The site on this DUF469 domain-containing protein from Piscirickettsiaceae asks a binder to satisfy opposite charges close together. An acidic helix and a basic helix flank glycine-rich strands, where backbone and nonpolar surface lie open. The binder is a nanobody, and both chains are numbered sequentially, without an antibody scheme.

Target: MSIEQTTQRNRRLRKKLFVGEFTVHVFEVTLQLKEMSLESFEQFVDEFIDVIEENHLILGGSGDGTRQFRGIVASEKRYASATEEDRKTIEAWLKKQPQCDEATVGELVDMNDVF

Starting nanobody: EVQLVESGGGLVQAGDSLRLSCTASGRTRHRSTMAWFRQAPGKEREFVSVIDTKFEVTDYADSVRGRFSISADSAKNTVYLQMNSLKPEDTAVYYCAVALIRIIPPPIRESQFHHWGQGTQVTVSS

A model of the two together, with the target as the first chain:
Amino acid sequence: MSIEQTTQRNRRLRKKLFVGEFTVHVFEVTLQLKEMSLESFEQFVDEFIDVIEENHLILGGSGDGTRQFRGIVASEKRYASATEEDRKTIEAWLKKQPQCDEATVGELVDMNDVF
Amino acid sequence: EVQLVESGGGLVQAGDSLRLSCTASGRTRHRSTMAWFRQAPGKEREFVSVIDTKFEVTDYADSVRGRFSISADSAKNTVYLQMNSLKPEDTAVYYCAVALIRIIPPPIRESQFHHWGQGTQVTVSS
Repeated sequence: MSIEQTTQRNRRLRKKLFVGEFTVHVFEVTLQLKEMSLESFEQFVDEFIDVIEENHLILGGSGDGTRQFRGIVASEKRYASATEEDRKTIEAWLKKQPQCDEATVGELVDMNDVF
Repeated sequence: EVQLVESGGGLVQAGDSLRLSCTASGRTRHRSTMAWFRQAPGKEREFVSVIDTKFEVTDYADSVRGRFSISADSAKNTVYLQMNSLKPEDTAVYYCAVALIRIIPPPIRESQFHHWGQGTQVTVSS
């Protein structure tokens, strides 16, 4: 097996594991929400996802609560990281929403340290 | 509100195949994570399979991996569960569910799903 073939296999493994040059950073969002109907909550979440996708991000959930929403925000591109500008944009939008009593936007972290 | 209707259940022999369908209607916007759960008599409802219909990313419970296959037809708002090499242990009511947002970290838990279908019975005789 050649050195080039070994290097290609190691690159494929780094890509599969999201490490090295394929490291991806994400950020957590934690919201304290006002009491609302399930329908209103779903409408708020739909609006939030719209903003997320407009900024070329994706939102996934990590919690079970209905008044404390926890989500992870990542780039929509598989091997790209969310940025500090993305954090600022999402934070600014969340802080304007009347449904939120509090909104906390976490620091950028390695995706592997969250999952 | 989103509505889910399952179909395709029935009585089959061990080793047979069945295909379940789940069609979503109503408020389906952004509801890309759909899953199958099952509940056998006297047991708690357990995860079977999940698909993110936007990215077509799938996962399976260990007990069905290699035998079951989940897929989607976005034009029909329908998710399918192809069940091959069925065993008596697969006998259960199978439920379709949709999550409010995309679910990123395993394990998949039923509390992450807010909308459920009525269920469809699958019975596998020896």

All structures here are computed, and every statement about binding is a prediction from a modelled interface, not a measurement. Mutations are always in the nanobody, and the starting design is the first lead.

## R31K and K54Y

Arg31 in CDR1 forms salt bridges with target Glu42 and Asp46, and Lys54 in CDR2 with target Glu53. As modelled, the pair is a loss for binding and is dropped. No reliable pose emerges. Weaker charge pairing with the acidic helix is a plausible cause, though neither mutation is isolated.

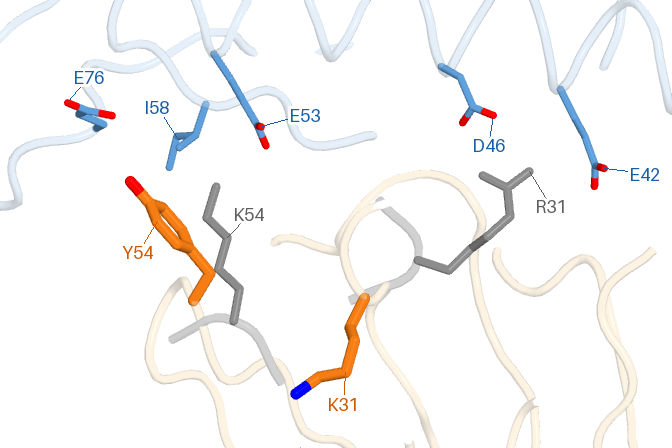
R31K and K54Y (old side chains gray, new orange) overlaid on the earlier pose near target Glu42, Asp46 and Glu53 (blue). These views use one predicted model apiece and draw its polar contacts as dashes; only those that persist from model to model count as bonds in the text.

## H30L and I104L

His30 rests against target Asp46 and Ile49 and hydrogen-bonds to Asp50; Ile104 in CDR3 touches target Gly60 and Phe115. This form is predicted to perform far worse than the current lead, which stays. Its placement is uncertain. Leucine cannot supply histidine's hydrogen bond, but the altered branching at 104 may also matter.

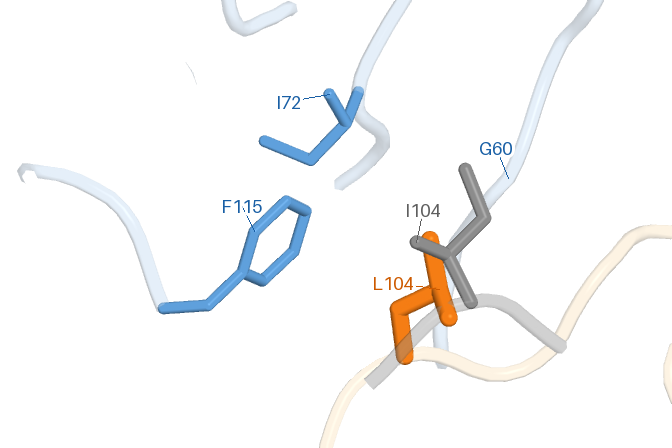
I104L with target Gly60, Ile72 and Phe115.

## L100I and Q112E

In CDR3, Leu100 lies against target Phe41, Glu42 and Val45, while Gln112 grazes target Asp64. Predicted binding improves, and this mutant becomes the lead. Ile100 additionally reaches target Leu38, whereas Glu112 only brushes target Ser62 and Gly63. Better nonpolar fit probably outweighs a lost hydrogen bond from binder Ser111.

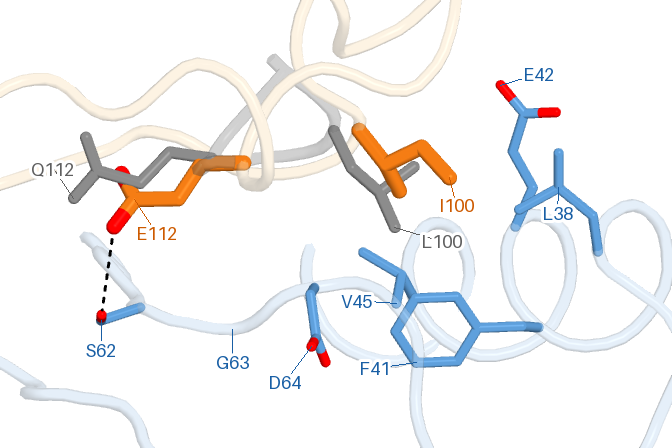
L100I and Q112E with target Leu38, Phe41, Val45 and Ser62.

## V57I and I100L

Val57 in CDR2 has no consistent partner; Ile100 covers target Leu38, Phe41, Glu42 and Val45. The mutant is computed to underperform the current lead and is set aside. Ile57 finds no lasting contact, and Leu100 gives up target Leu38, suggesting that isoleucine's shape suits this patch better.

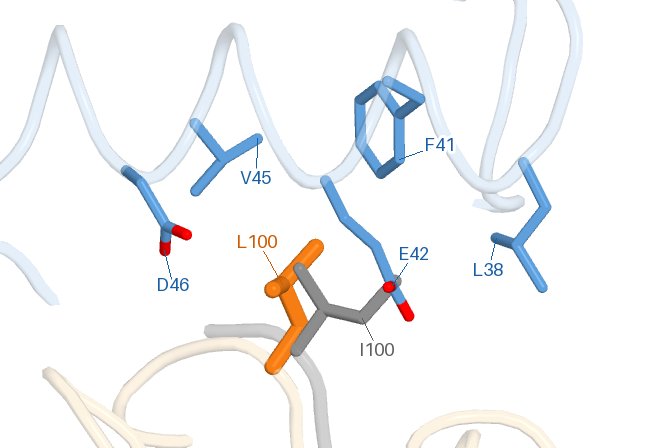
I100L with target Leu38, Phe41, Glu42 and Val45.

## F55K and I101T

Phe55 leans on target Ile58, and Ile101 on target Val45, Leu59 and Phe69. With both mutations in place, predicted binding falls far below the current lead's, so neither is kept. Lys55 scarcely reaches its partner. Thr101 hydrogen-bonds to the backbone of target Gly61, but binder Arg102 loses its own bond there. Polar groups seem poor replacements on these greasy surfaces.

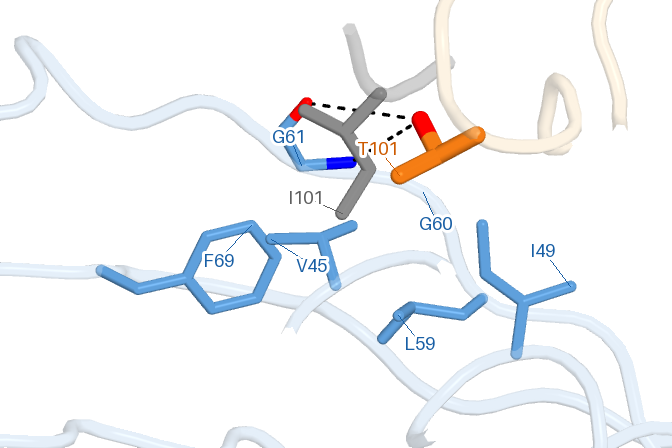
I101T with target Val45, Leu59, Gly61 and Phe69.

## R29G

Arg29 in CDR1 forms a salt bridge with target Asp50. The mutant is expected to bind far more weakly than the current lead and is discarded. No dependable pose is found. This lone change suggests Arg29 is an anchor, although glycine may also loosen the loop.

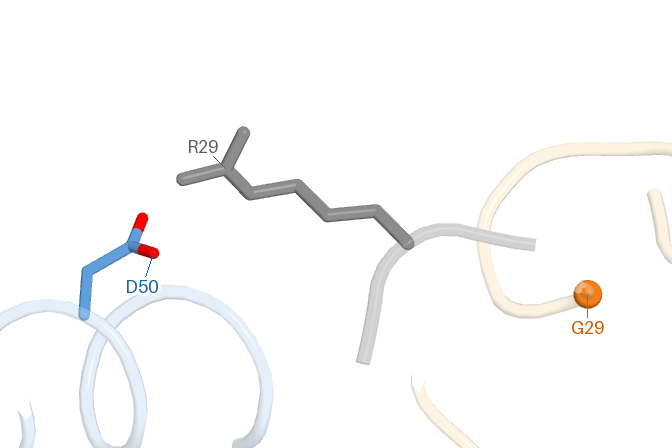
R29G overlaid on the earlier pose beside target Asp50.

## P105E and P106D

In CDR3, Pro105 skims target Phe115 and Pro106 has no regular contact. In the model, the pair is a gain for binding and becomes the lead. Asp106 meets target Asn10 and hydrogen-bonds to the backbone of Leu13, while Glu105 lightly touches target Leu13 and Arg14. CDR2 also gains contact with target Lys16 and Leu17. Acidic residues plausibly suit the basic helix, and removing prolines may let the loop adapt.

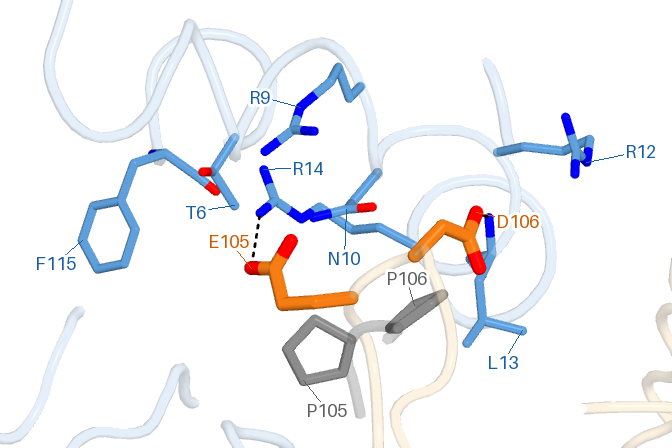
P105E and P106D with target Arg9, Asn10, Leu13 and Arg14.

## V57I

Val57 now touches target Lys16 and Leu17. The isoleucine form is predicted to perform on a par with the current lead, so valine stays. Ile57 keeps only the Lys16 contact. The extra carbon appears harmless, which points toward I100L as the cause of the earlier paired loss.

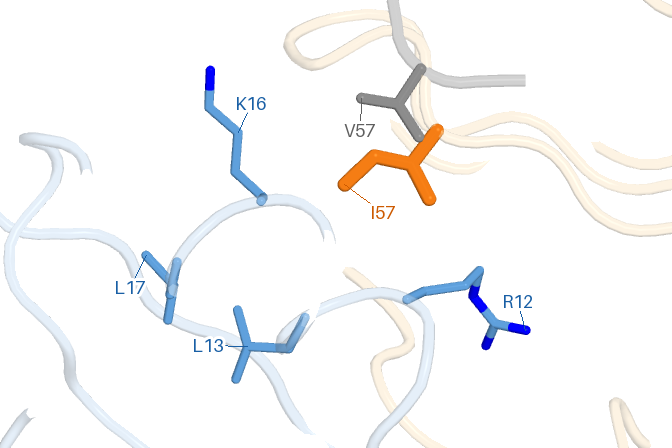
V57I with target Lys16 and Leu17.

## R27E and R29M

Arg27 in CDR1 hydrogen-bonds to target Gln43 and pairs with Asp46; Arg29 pairs with target Asp50. Modelled binding deteriorates sharply, and the lead is unchanged. Glu27 puts negative charge beside target Asp46, Met29 finds no stable partner, and binder His30 loses its hold on the helix. Repulsion and the missing Arg29 bridge could both contribute.

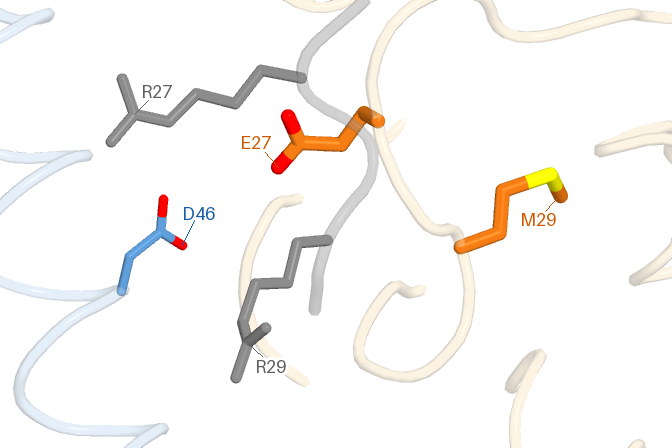
R27E and R29M near target Asp46, with the old binder overlaid on the new pose.

## R27G

Arg27 again starts out engaged with target Gln43 and Asp46. This mutant is predicted to outperform the current lead and replaces it. Gly27 has no persistent contact, but binder Thr28 settles against target Glu42 and Asp46, and Arg29 gains a backbone hydrogen bond to that aspartate. Glycine probably lets CDR1 sit closer, repaying the salt bridges lost from binder Arg27 and Arg31.

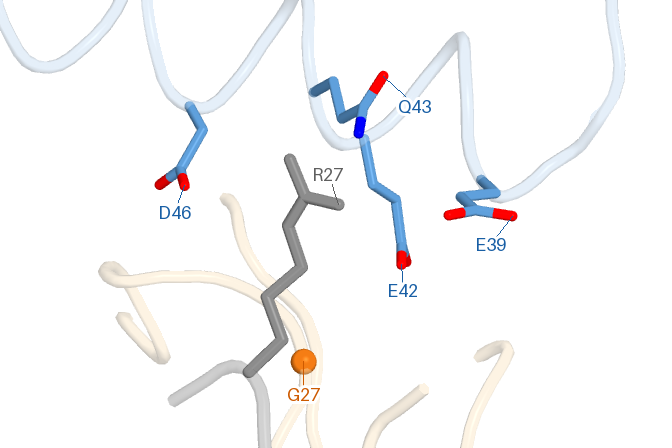
R27G with target Glu42, Gln43 and Asp46.

## H30W and I108Q

His30 contacts target Asp46, Ile49 and Asp50, and Ile108 in CDR3 lies along target Arg12. With these mutations, the binder falls far short of the current lead in the prediction, and both are dropped. The pose is unresolved. Tryptophan may crowd the helix, or glutamine may cover the arginine's aliphatic stem poorly.

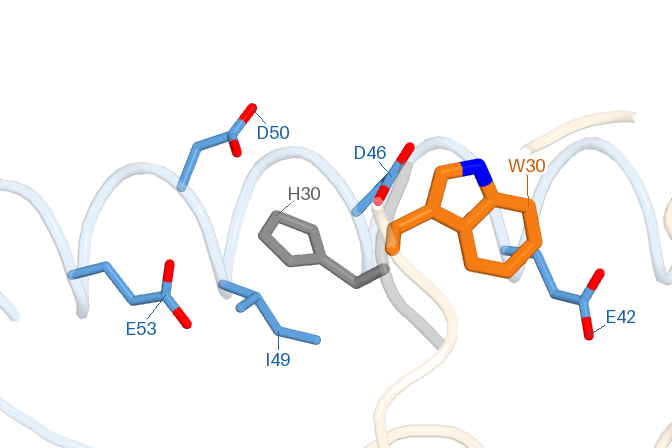
H30W overlaid on the earlier pose near target Asp46, Ile49 and Asp50.

## R102P and E105R

Arg102 hydrogen-bonds to the backbone of target Leu59, touches Gly60 and pairs backbone to backbone with Gly61. Glu105 forms a salt bridge with target Arg9 and a backbone hydrogen bond to Arg12. Computed binding is far weaker, so the current lead stays. No convincing pose results. Arg105 would face like charges, and proline removes a side chain that helps grip the strand.

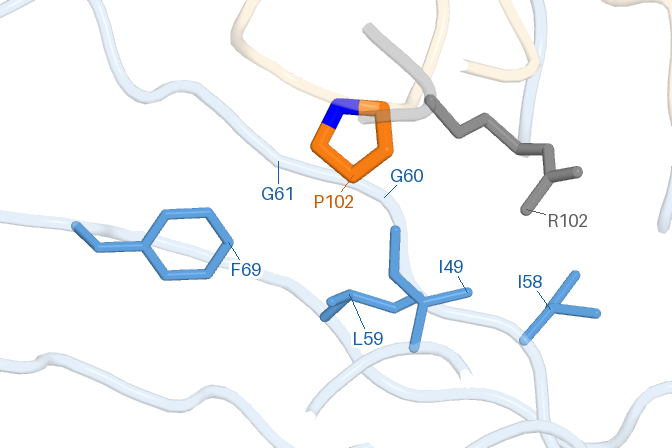
R102P overlaid on the earlier pose near target Leu59, Gly60 and Gly61.

## I100Y

Ile100 now sits against target Glu42, Val45 and Asp46. By prediction, tyrosine is a large loss for binding and is not kept. It touches target Phe41 and hydrogen-bonds to Glu42, but binder Arg102 and His114 lose contacts. The ring likely displaces its CDR3 neighbours.

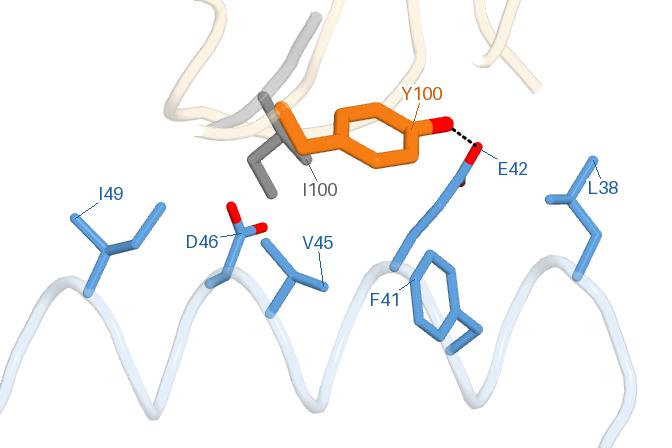
I100Y with target Phe41, Glu42 and Val45.

## H30R and R102P

His30 holds target Asp46, Ile49 and Asp50, while Arg102 runs along target Leu59 to Gly61. This form is modelled as worse than the current lead and is set aside. Arg30 bridges to target Asp46, Asp50 and Glu53, but binder Thr28 and Arg29 lose contacts with Asp46. Pro102 keeps the Gly61 backbone bond and loses the bond to Leu59. The new salt bridges apparently cannot offset these losses. Because a pose survives with Pro102, E105R probably contributed to the earlier collapse.

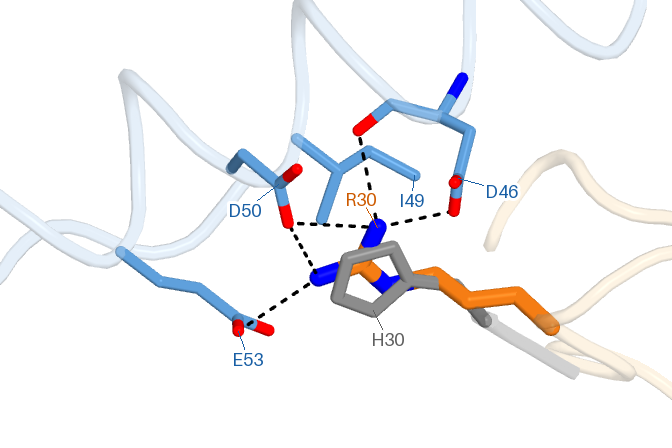
H30R with target Asp46, Ile49, Asp50 and Glu53.

## F55Y and S111I

Phe55 lies against target Lys16 and Ile58; Ser111 in CDR3 just reaches target Asp64. Predicted binding deteriorates steeply, leaving the lead in place. There is no trustworthy pose, so contacts cannot show whether the added hydroxyl or the bulkier isoleucine is responsible.

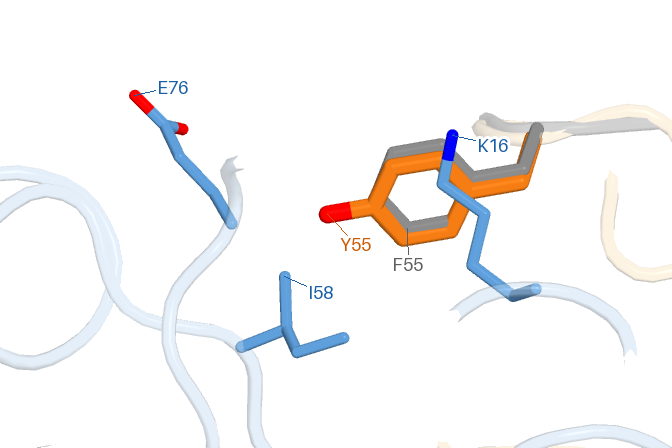
F55Y overlaid on the earlier pose near target Lys16, Ile58 and Glu76.

## F55L and T58V

Phe55 touches target Lys16 and Ile58, and Thr58 in CDR2 makes a backbone hydrogen bond to target Lys15. The mutant is predicted to underperform the current lead by a wide margin and is dropped. Leu55 keeps both partners, but Val58 loses the bond and CDR3 contacts rearrange. Since that bond uses backbone, a shift of the loop seems likely.

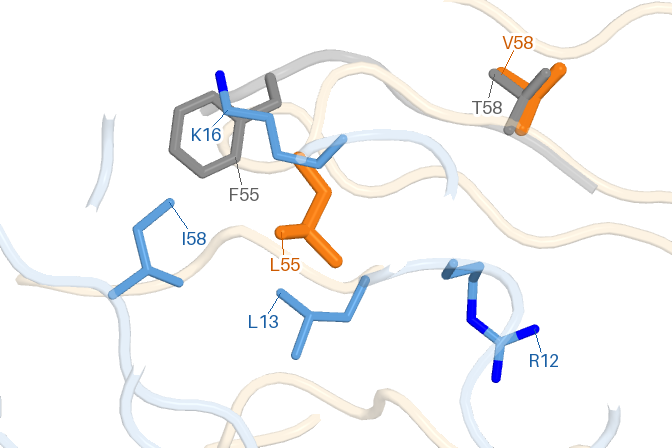
F55L and T58V with target Arg12, Lys16 and Ile58.

## I101L and R102F

Ile101 touches target Gly61, Ser62 and Phe69, with Arg102 alongside on the strand. The mutant is expected to bind more weakly than the current lead, which stands. Leu101 trades target Gly61 and Ser62 for Val45. Phe102 reaches target Arg12 and Leu13 and keeps the Gly61 backbone bond, but loses the bond to Leu59. A looser grip on the strand may explain the decline.

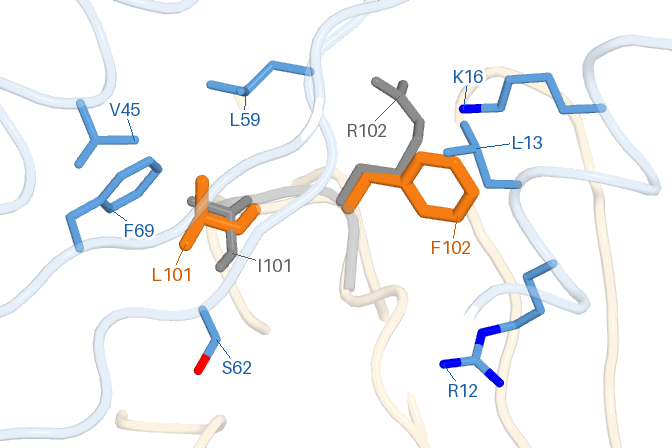
I101L and R102F with target Arg12, Leu13, Leu59 and Phe69.

## What the target wants

The best design carries R27G, L100I, P105E, P106D and Q112E. It is predicted to bind far better than the start, with a confidently modelled interface.

Final nanobody: EVQLVESGGGLVQAGDSLRLSCTASGGTRHRSTMAWFRQAPGKEREFVSVIDTKFEVTDYADSVRGRFSISADSAKNTVYLQMNSLKPEDTAVYYCAVAIIRIIEDPIRESEFHHWGQGTQVTVSS

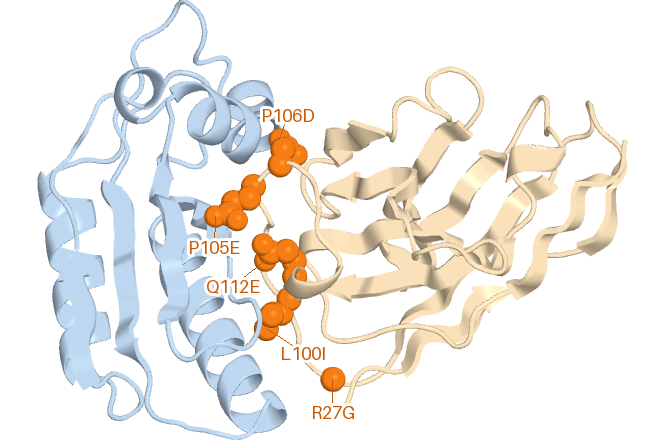
The final complex, with the target pale blue, the binder pale orange and mutated side chains as orange spheres.

Along the target's acidic helix, the predictions favor binder Arg29 pairing with Asp46 and Asp50, His30 fitting beside it, and Lys54 meeting Glu53. Glycine at 27 is preferred to arginine, so not every salt bridge is worth keeping.

In the centre, they favor compact, branched hydrophobes: binder Ile100 on target Val45, Ile101 on Phe69, and Ile104 on Leu13 and Ile72. Binder Arg102 fastens the strand at target Leu59 and Gly61, while Phe55 covers target Lys16 and Ile58.

At the basic helix, they favor acids, with binder Glu105 pairing with target Arg9 and Asp106 with Arg12, backed by the Thr58 backbone bond to target Lys15.

The clearest things to avoid are glycine at binder position 29 and tyrosine at 100. Paired mutants also argue, less directly, against facing either helix with its own charge, making 55 or 101 polar, or replacing His30 or Arg102.